# Designing a minibinder against a thioredoxin family protein

The site on this thioredoxin family protein poses a problem of mixed chemistry. Along one helix, greasy leucine and valine side chains lie among acidic residues, and beyond it are an arginine-bearing loop and a strand. A binder has to cover nonpolar surface while accommodating charges of both signs.

Target sequence: MDIKILGTGCCNCLRLEVLVLEVLDELRVRGATVEKVADERTMSYFLVGDSPPGLVINGELVSAGRVPSKSEISRWITKVMGEIEHE

Starting design, a 91-residue minibinder: NKAEEKAIILKKQKKIMKKYLKQILAAKKSGMSKDDYELIKKHLIARARFEMQNVAAAYGFAPKTKKEGDKVFNYVIKSNPEVYKLMKAVN

Computed backbone of the complex, before any changes:
Amino acid sequence: MDIKILGTGCCNCLRLEVLVLEVLDELRVRGATVEKVADERTMSYFLVGDSPPGLVINGELVSAGRVPSKSEISRWITKVMGEIEHE
Amino acid sequence: NKAEEKAIILKKQKKIMKKYLKQILAAKKSGMSKDDYELIKKHLIARARFEMQNVAAAYGFAPKTKKEGDKVFNYVIKSNPEVYKLMKAVN
Repeated sequence: MDIKILGTGCCNCLRLEVLVLEVLDELRVRGATVEKVADERTMSYFLVGDSPPGLVINGELVSAGRVPSKSEISRWITKVMGEIEHE
Repeated sequence: NKAEEKAIILKKQKKIMKKYLKQILAAKKSGMSKDDYELIKKHLIARARFEMQNVAAAYGFAPKTKKEGDKVFNYVIKSNPEVYKLMKAVN
């Protein structure tokens, strides 16, 4: 499971990372990667250049321009976990 | 040998925790607002826990419950005098 947080240095980007890390801990997810990404090319690719923070899970943009709730993040991560198990 | 693997895990986890606590202490000394400091501290602690869990998971020793994970986290802090001192300094 690969998680990217698009944007850096803003309070909302930090708040988003805290929520993601807390959900991974509560669900006991193993082997996940969490990377903060701020390069202009990647931000433009996901169309979040003016709307940090962005949240990308396994290459899919699931949120942009807001800090999602812990429940939303938990649902997205759980969905990806189920997809990995069914592959 | 499981005892040797657990000792290696603990050593790596102490190094991770010390690294992040030093960054938190530097943030405290930088003169930022209390609200900014508390957010940065929360973030770096969460990052430290994440990396410590991944170290244990790589050896197949990751705690299966959050409650047990919290006990391991606290043990790493309490069992190392340098880490314990740093934790008190950032609070």

All structures and outcomes here are computed predictions, with no experimental check.

The binder's second helix supplies most of the starting interface. Its L39, K42, H43, A46 and F50 lie along the target helix, while R47 and R49 form salt bridges with target E17 and D25. Binder Q53, A57 and P63 meet the target loop at R28 to R30, and K66 reaches target D25 and E26 from the third helix. Every mutation below is in the binder, and each candidate is built from and compared with the running best, initially the starting design.

## K66I

What does K66I, in the third helix, do to binding?

Result: Nothing notable; predicted binding holds steady, and the mutation is not kept. Lysine forms a salt bridge with target D25 and rests against E26, whereas uncharged isoleucine retains only the E26 contact. Binder K42 also loses its salt bridge to target E22, and binder Q53 its hydrogen bonds to the target loop. The contacts do not explain why these losses cost so little.

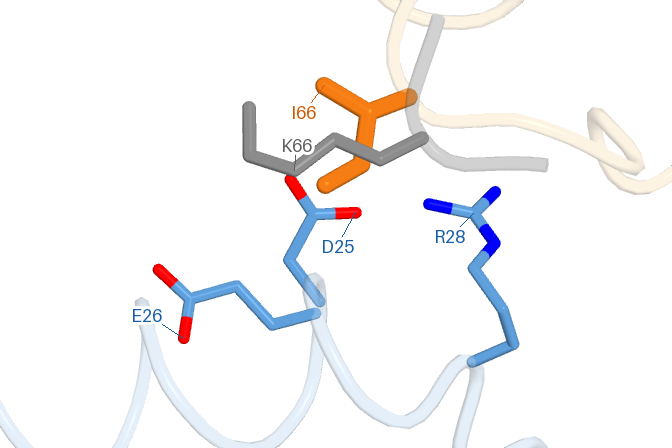
K66I near target D25, E26 and R28, with the old side chain gray, the new one orange and target residues blue. The close-ups each come from a single predicted structure, whose polar contacts are dashed; the description keeps to bonds found in a majority of the models.

## K64Y

Is the effect of K64Y, in the loop after the second helix, positive, negative or null for affinity?

Result: Strongly negative, by prediction. The lysine only grazes target R28, yet with tyrosine the binder can no longer be placed reliably on the target. So faint a contact cannot explain this, though an aromatic ring might disturb the shape of the binder's loop.

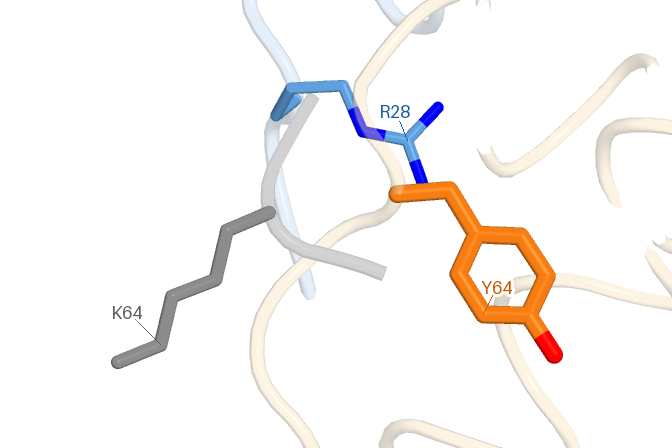
K64Y laid onto the earlier design's pose, beside target R28.

## L39M

How does L39M, in the second helix, affect complex formation?

Result: Complex formation is predicted to be heavily disfavoured. Leucine nestles against target C11, L14 and R15, and methionine yields no dependable binding arrangement. Both are hydrophobic and similar in size, which suggests that leucine's compact, branched shape matters here.

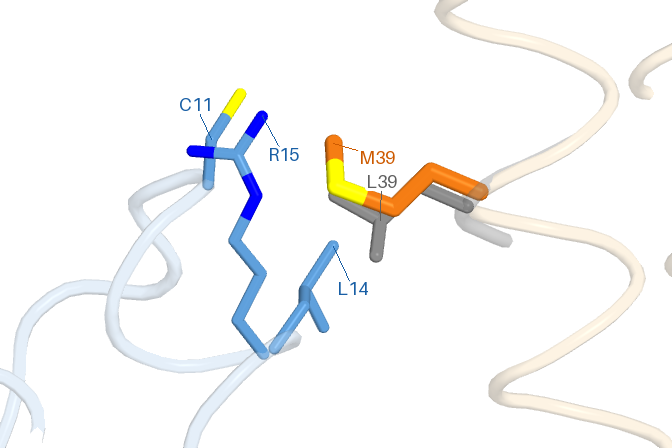
L39M with target C11, L14 and R15.

## R47A

What does R47A, in the second helix, do to binding?

Result: It sharply weakens predicted binding. Arginine forms a salt bridge with target E17, lies against L21 and hydrogen bonds to the backbone of V34, linking the target's helix and strand. Alanine has neither the reach nor the charge for this, which probably explains why the modelled complex becomes uncertain.

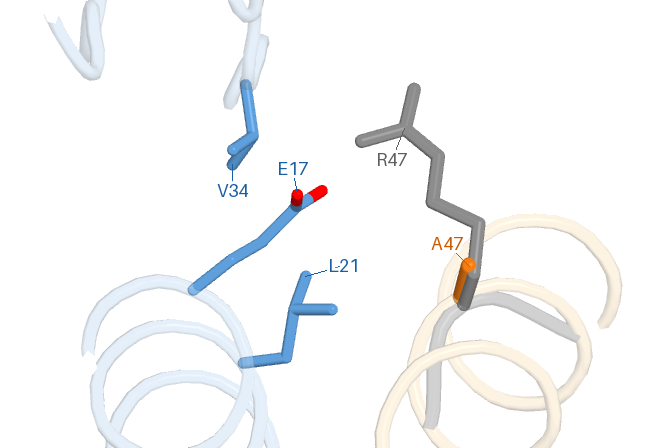
R47A laid onto the earlier design's pose, with target E17, L21 and V34.

## K66Y

Is the effect of K66Y on affinity positive, negative or null?

Result: The predicted effect is negative. Tyrosine touches target D25 and E26 but cannot reproduce lysine's salt bridge. Binder Q53 loses its hydrogen bond to the target V29 backbone, although binder D70 also escapes its like-charge approach to D25. Isoleucine gives up the same salt bridge without penalty, so the ring's bulk may contribute.

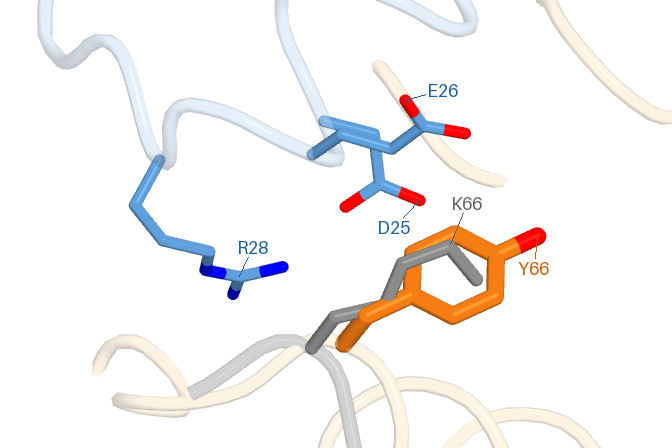
K66Y with target D25, E26 and R28.

## Q53N

What outcome is expected for complex formation with Q53N, in the second helix?

Result: Complex formation is predicted to be essentially unaffected, and the running best stands. Glutamine hydrogen bonds to target R28 and the V29 backbone, while the shorter asparagine bonds to D25. Binder N54 and P63 gain hydrogen bonds to the target loop at G31 and R30, K66 loses its hold on target D25 and E26, and binder D70 no longer sits near D25. The polar network seems able to swap partners at little cost.

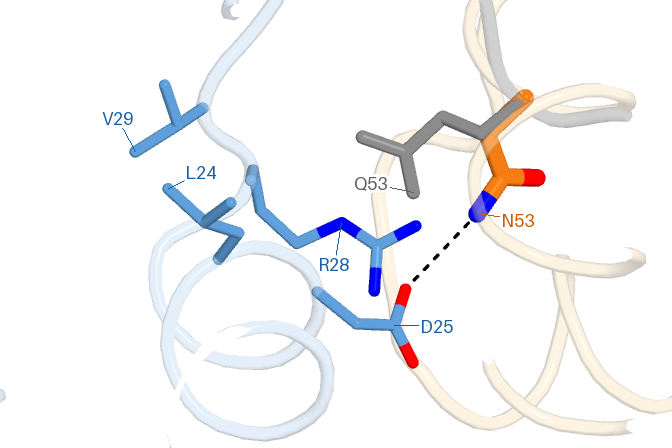
Q53N with target L24, D25, R28 and V29.

## G69Q

What does G69Q, in the third helix, do to binding?

Result: It weakens predicted binding. Glycine makes only marginal contact with target R28, and with glutamine the binder's placement becomes doubtful. There may be too little room for a side chain, but the contacts do not establish a cause.

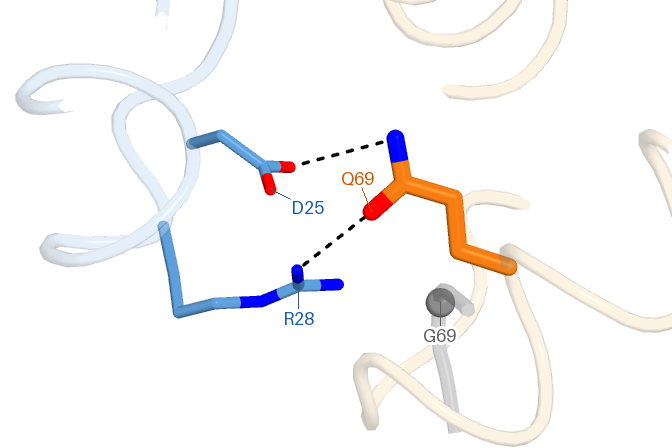
G69Q near target D25 and R28.

## R47D

Is the effect of R47D on affinity positive, negative or null?

Result: The prediction is strongly negative, with no trustworthy docking arrangement. Aspartate puts a short acid where arginine pairs with target E17 and reaches L21 and V34. Repulsion from E17 is plausible, but neutral alanine also fares very poorly, so losing arginine's length and positive charge is the likelier shared cause.

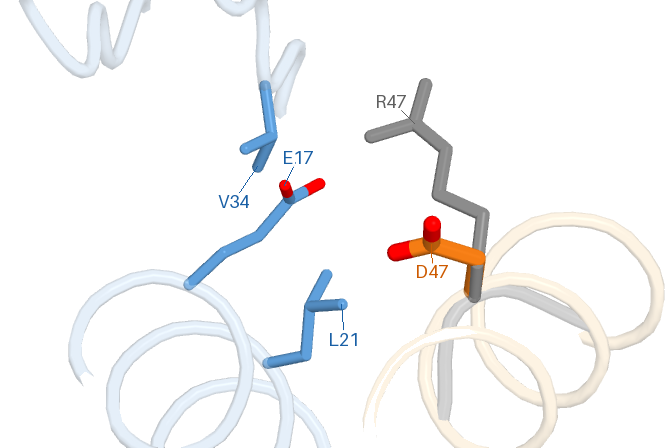
R47D laid onto the earlier design's pose, with target E17, L21 and V34.

## H43L

How does H43L, in the second helix, affect complex formation?

Result: Complex formation is predicted to be favoured, and this candidate becomes the running best. Histidine touches target L14, E17 and V18 and hydrogen bonds to E17. Leucine gives up the hydrogen bond but covers the same residues, probably making a better partner for greasy L14 and V18. The gain comes even though binder R47 loses contact with target L21 and approaches the like-charged K36.

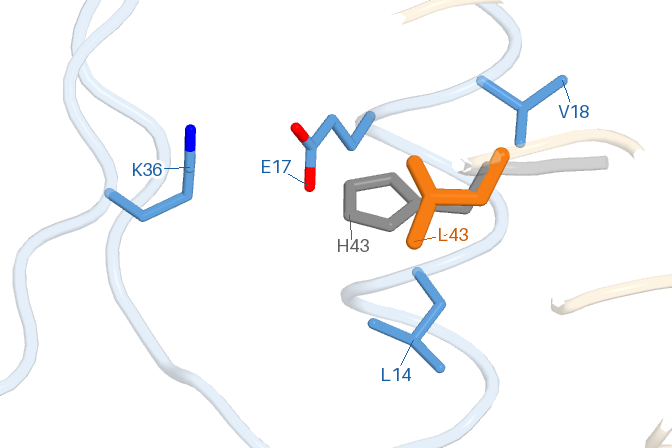
H43L with target L14, E17, V18 and K36.

## K66I on the H43L background

What does K66I do to binding with L43 in place?

Result: It weakens predicted binding, so lysine stays. Isoleucine again keeps the target E26 contact and gives up D25. Binder Q53 loses its hydrogen bond to target R28, while the close approach of binder D70 to D25 disappears. The contacts do not clearly explain why the mutation is neutral earlier and costly here, a reminder that an outcome can depend on its background.

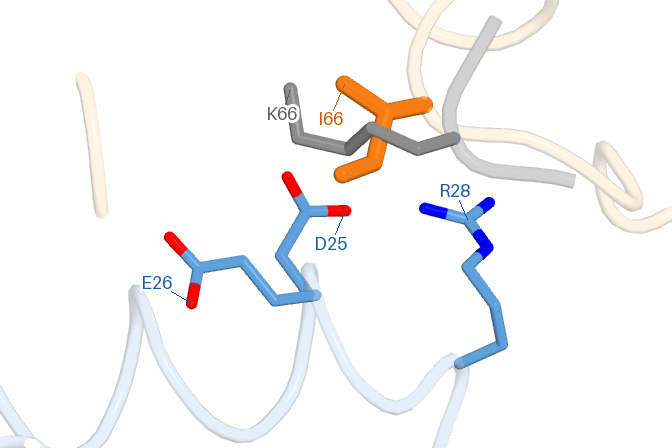
K66I in the H43L design, with target D25, E26 and R28.

## L39W

Is the effect of L39W on affinity positive, negative or null?

Result: It is computed to be strongly negative. In the running best, leucine touches target L14 and R15. Tryptophan keeps R15 but trades L14 for V18, suggesting that its broad ring cannot settle where leucine fits.

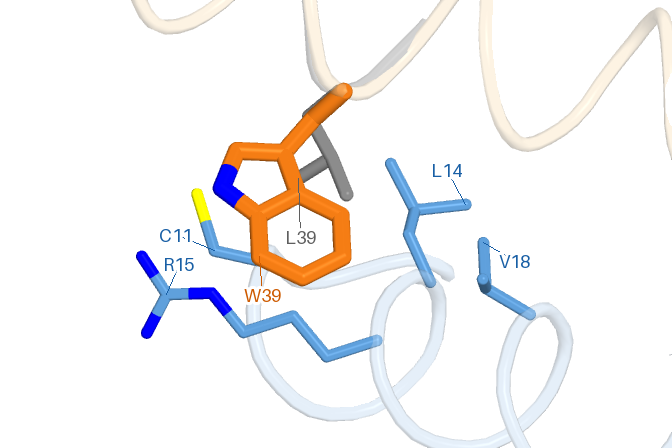
L39W with target C11, L14, R15 and V18.

## K42A

What outcome is expected for complex formation with K42A, in the second helix?

Result: The prediction leaves complex formation about the same, and the mutation is not carried forward. Alanine preserves lysine's contact with target V18 but drops the salt bridge to E22. That pair may add little because water competes well for exposed charges.

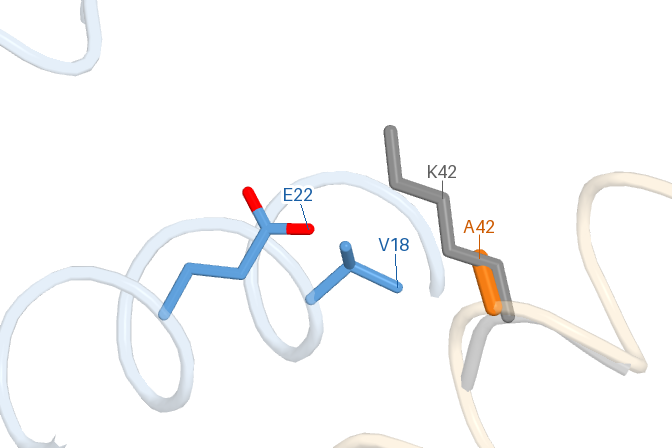
K42A with target V18 and E22.

## L39Y

What does L39Y do to binding?

Result: It weakens predicted binding. Tyrosine keeps leucine's contact with target R15, but both it and binder L43 lose touch with target L14. Farther along, binder F50 gains contact with target T33, and binder N54 hydrogen bonds to the G31 and A32 backbone, apparently without making up the loss. Together with methionine and tryptophan, this points to a close shape requirement at position 39.

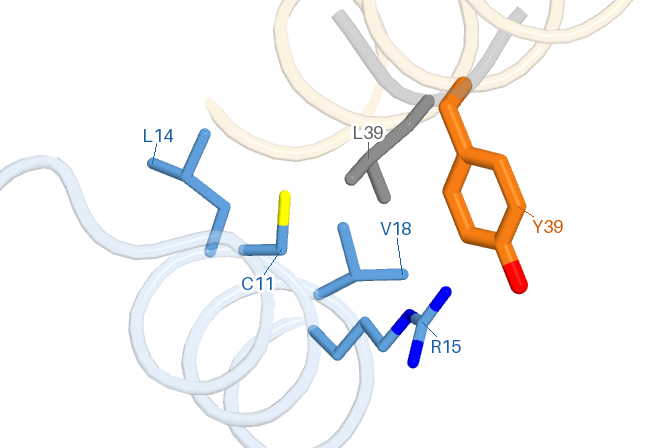
L39Y with target C11, L14, R15 and V18.

## A46I

Is the effect of A46I, in the second helix, positive, negative or null for affinity?

Result: Null, as modelled, so alanine stays. Alanine touches target L21, and isoleucine extends that contact to V18 and E22. Meanwhile, target D25 gains contacts with binder R49 and Q53 and loses those with K66. There appears to be room for a larger hydrophobic group, but filling it brings no clear benefit.

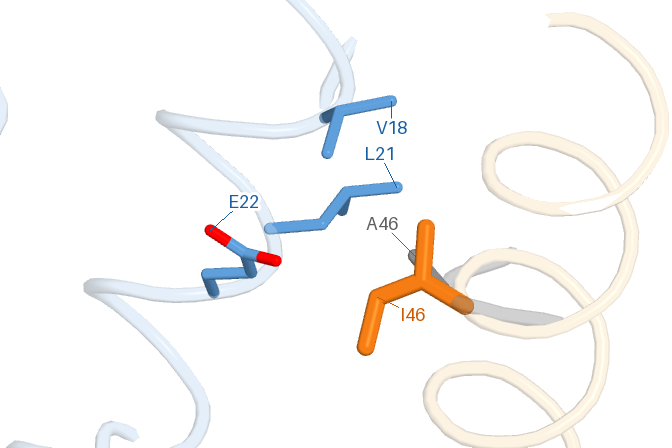
A46I with target V18, L21 and E22.

## R49K

How does R49K, in the second helix, affect complex formation?

Result: Complex formation is predicted to change little, and arginine is retained. Its salt bridge with target D25 fades to a glancing contact with lysine, and binder K66 also fits less closely against D25. K66 still supplies a salt bridge there, which may cushion the loss.

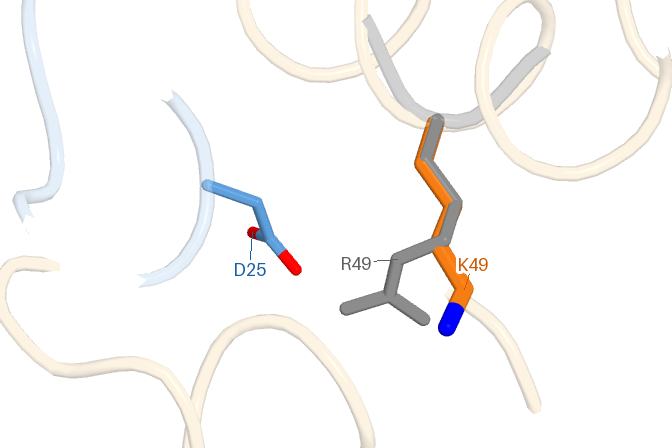
R49K beside target D25.

## F50R

What does F50R, in the second helix, do to binding?

Result: It weakens predicted binding. Phenylalanine covers a hydrophobic patch formed by target L21, L24, A32 and V34. Arginine offers only a hydrogen bond to the A32 backbone, which seems a poor exchange for shielding that patch from water.

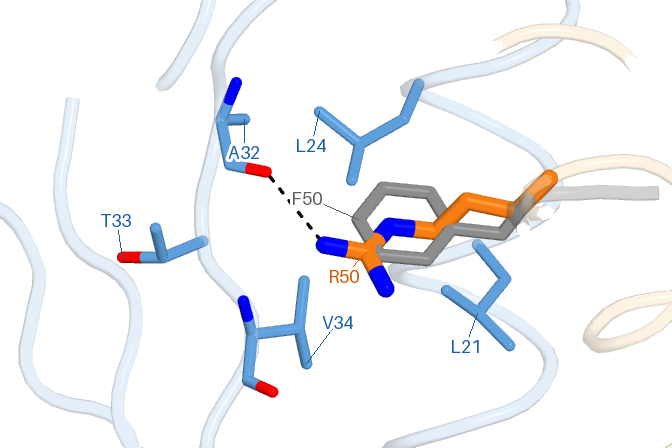
F50R with target L21, L24, A32, T33 and V34.

## A62F

Is the effect of A62F, in the loop after the second helix, positive, negative or null for affinity?

Result: The predicted effect is positive, and this candidate becomes the running best. Alanine touches target R30, while phenylalanine lies against both R28 and R30. Aromatic rings suit arginine's hydrocarbon stem and flat, charged tip, a likely source of the gain. Target D25 also gains a closer fit with binder R49 and a hydrogen bond from Q53, while losing its contacts with K66.

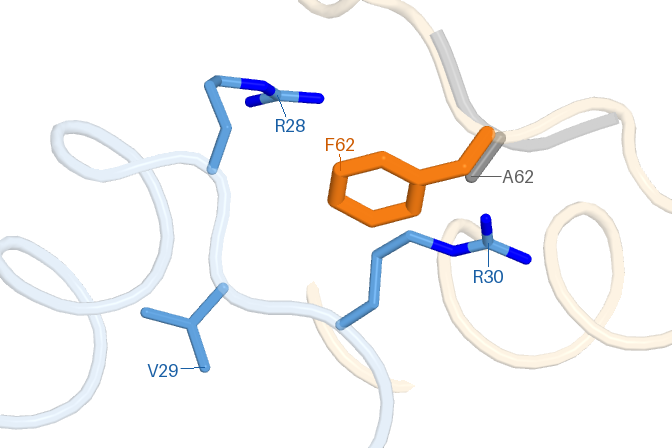
A62F with target R28, V29 and R30.

## E4K

What outcome is expected for complex formation with E4K, in the first helix?

Result: Complex formation is predicted to be unaffected, and the mutation is not kept. Neither glutamate nor lysine makes lasting contact with the target, so the charge reversal probably lies too far away to matter.

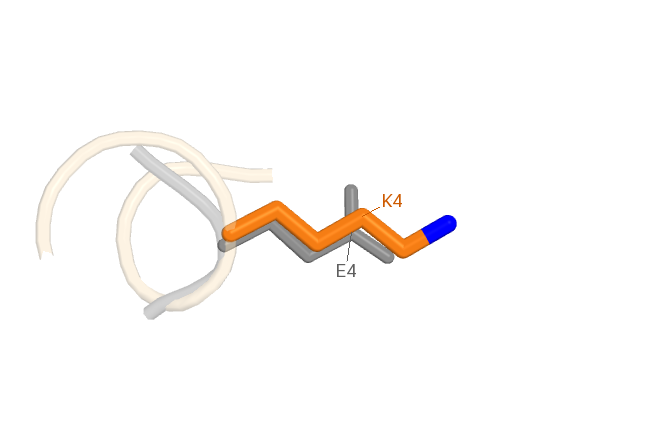
E4K, with no target residue close enough to be drawn.

## The final design

The best design overall carries H43L and A62F. It is predicted to bind far better than the starting design, and its interface is modelled with confidence.

Final sequence: NKAEEKAIILKKQKKIMKKYLKQILAAKKSGMSKDDYELIKKLLIARARFEMQNVAAAYGFFPKTKKEGDKVFNYVIKSNPEVYKLMKAVN

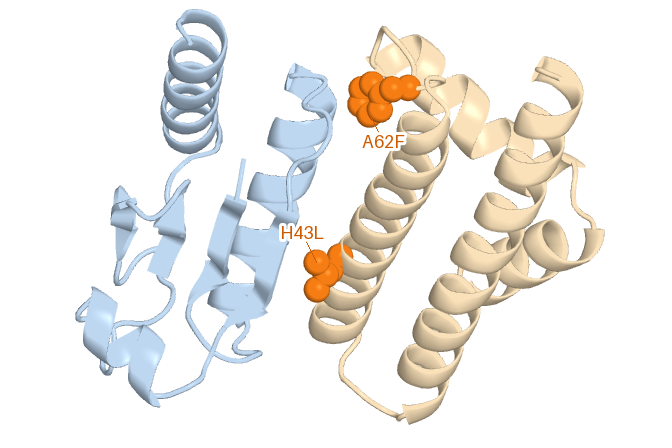
The whole final complex, with the target pale blue, the binder pale orange and the side chains that differ from the start as orange spheres.

## What this target wants from a binder

The predictions favour a well-fitted hydrophobic stripe along the binder's second helix: leucine at 39 against target C11, L14 and R15, leucine at 43 against L14 and V18, and phenylalanine at 50 over L21 and V34. They also favour arginine at 47, paired with target E17, and phenylalanine at 62 against the loop arginines R28 and R30.

Binder positions 42, 46, 49 and 53 tolerate the substitutions tried, so individual polar contacts around target E22 and D25 appear negotiable. At 66, lysine remains the safest choice tested.

The predictions argue against methionine or large aromatics at 39, a short neutral or acidic residue at 47, arginine at 50, tyrosine at 64 and glutamine at 69. The last two show that even positions with very little target contact can be sensitive to change.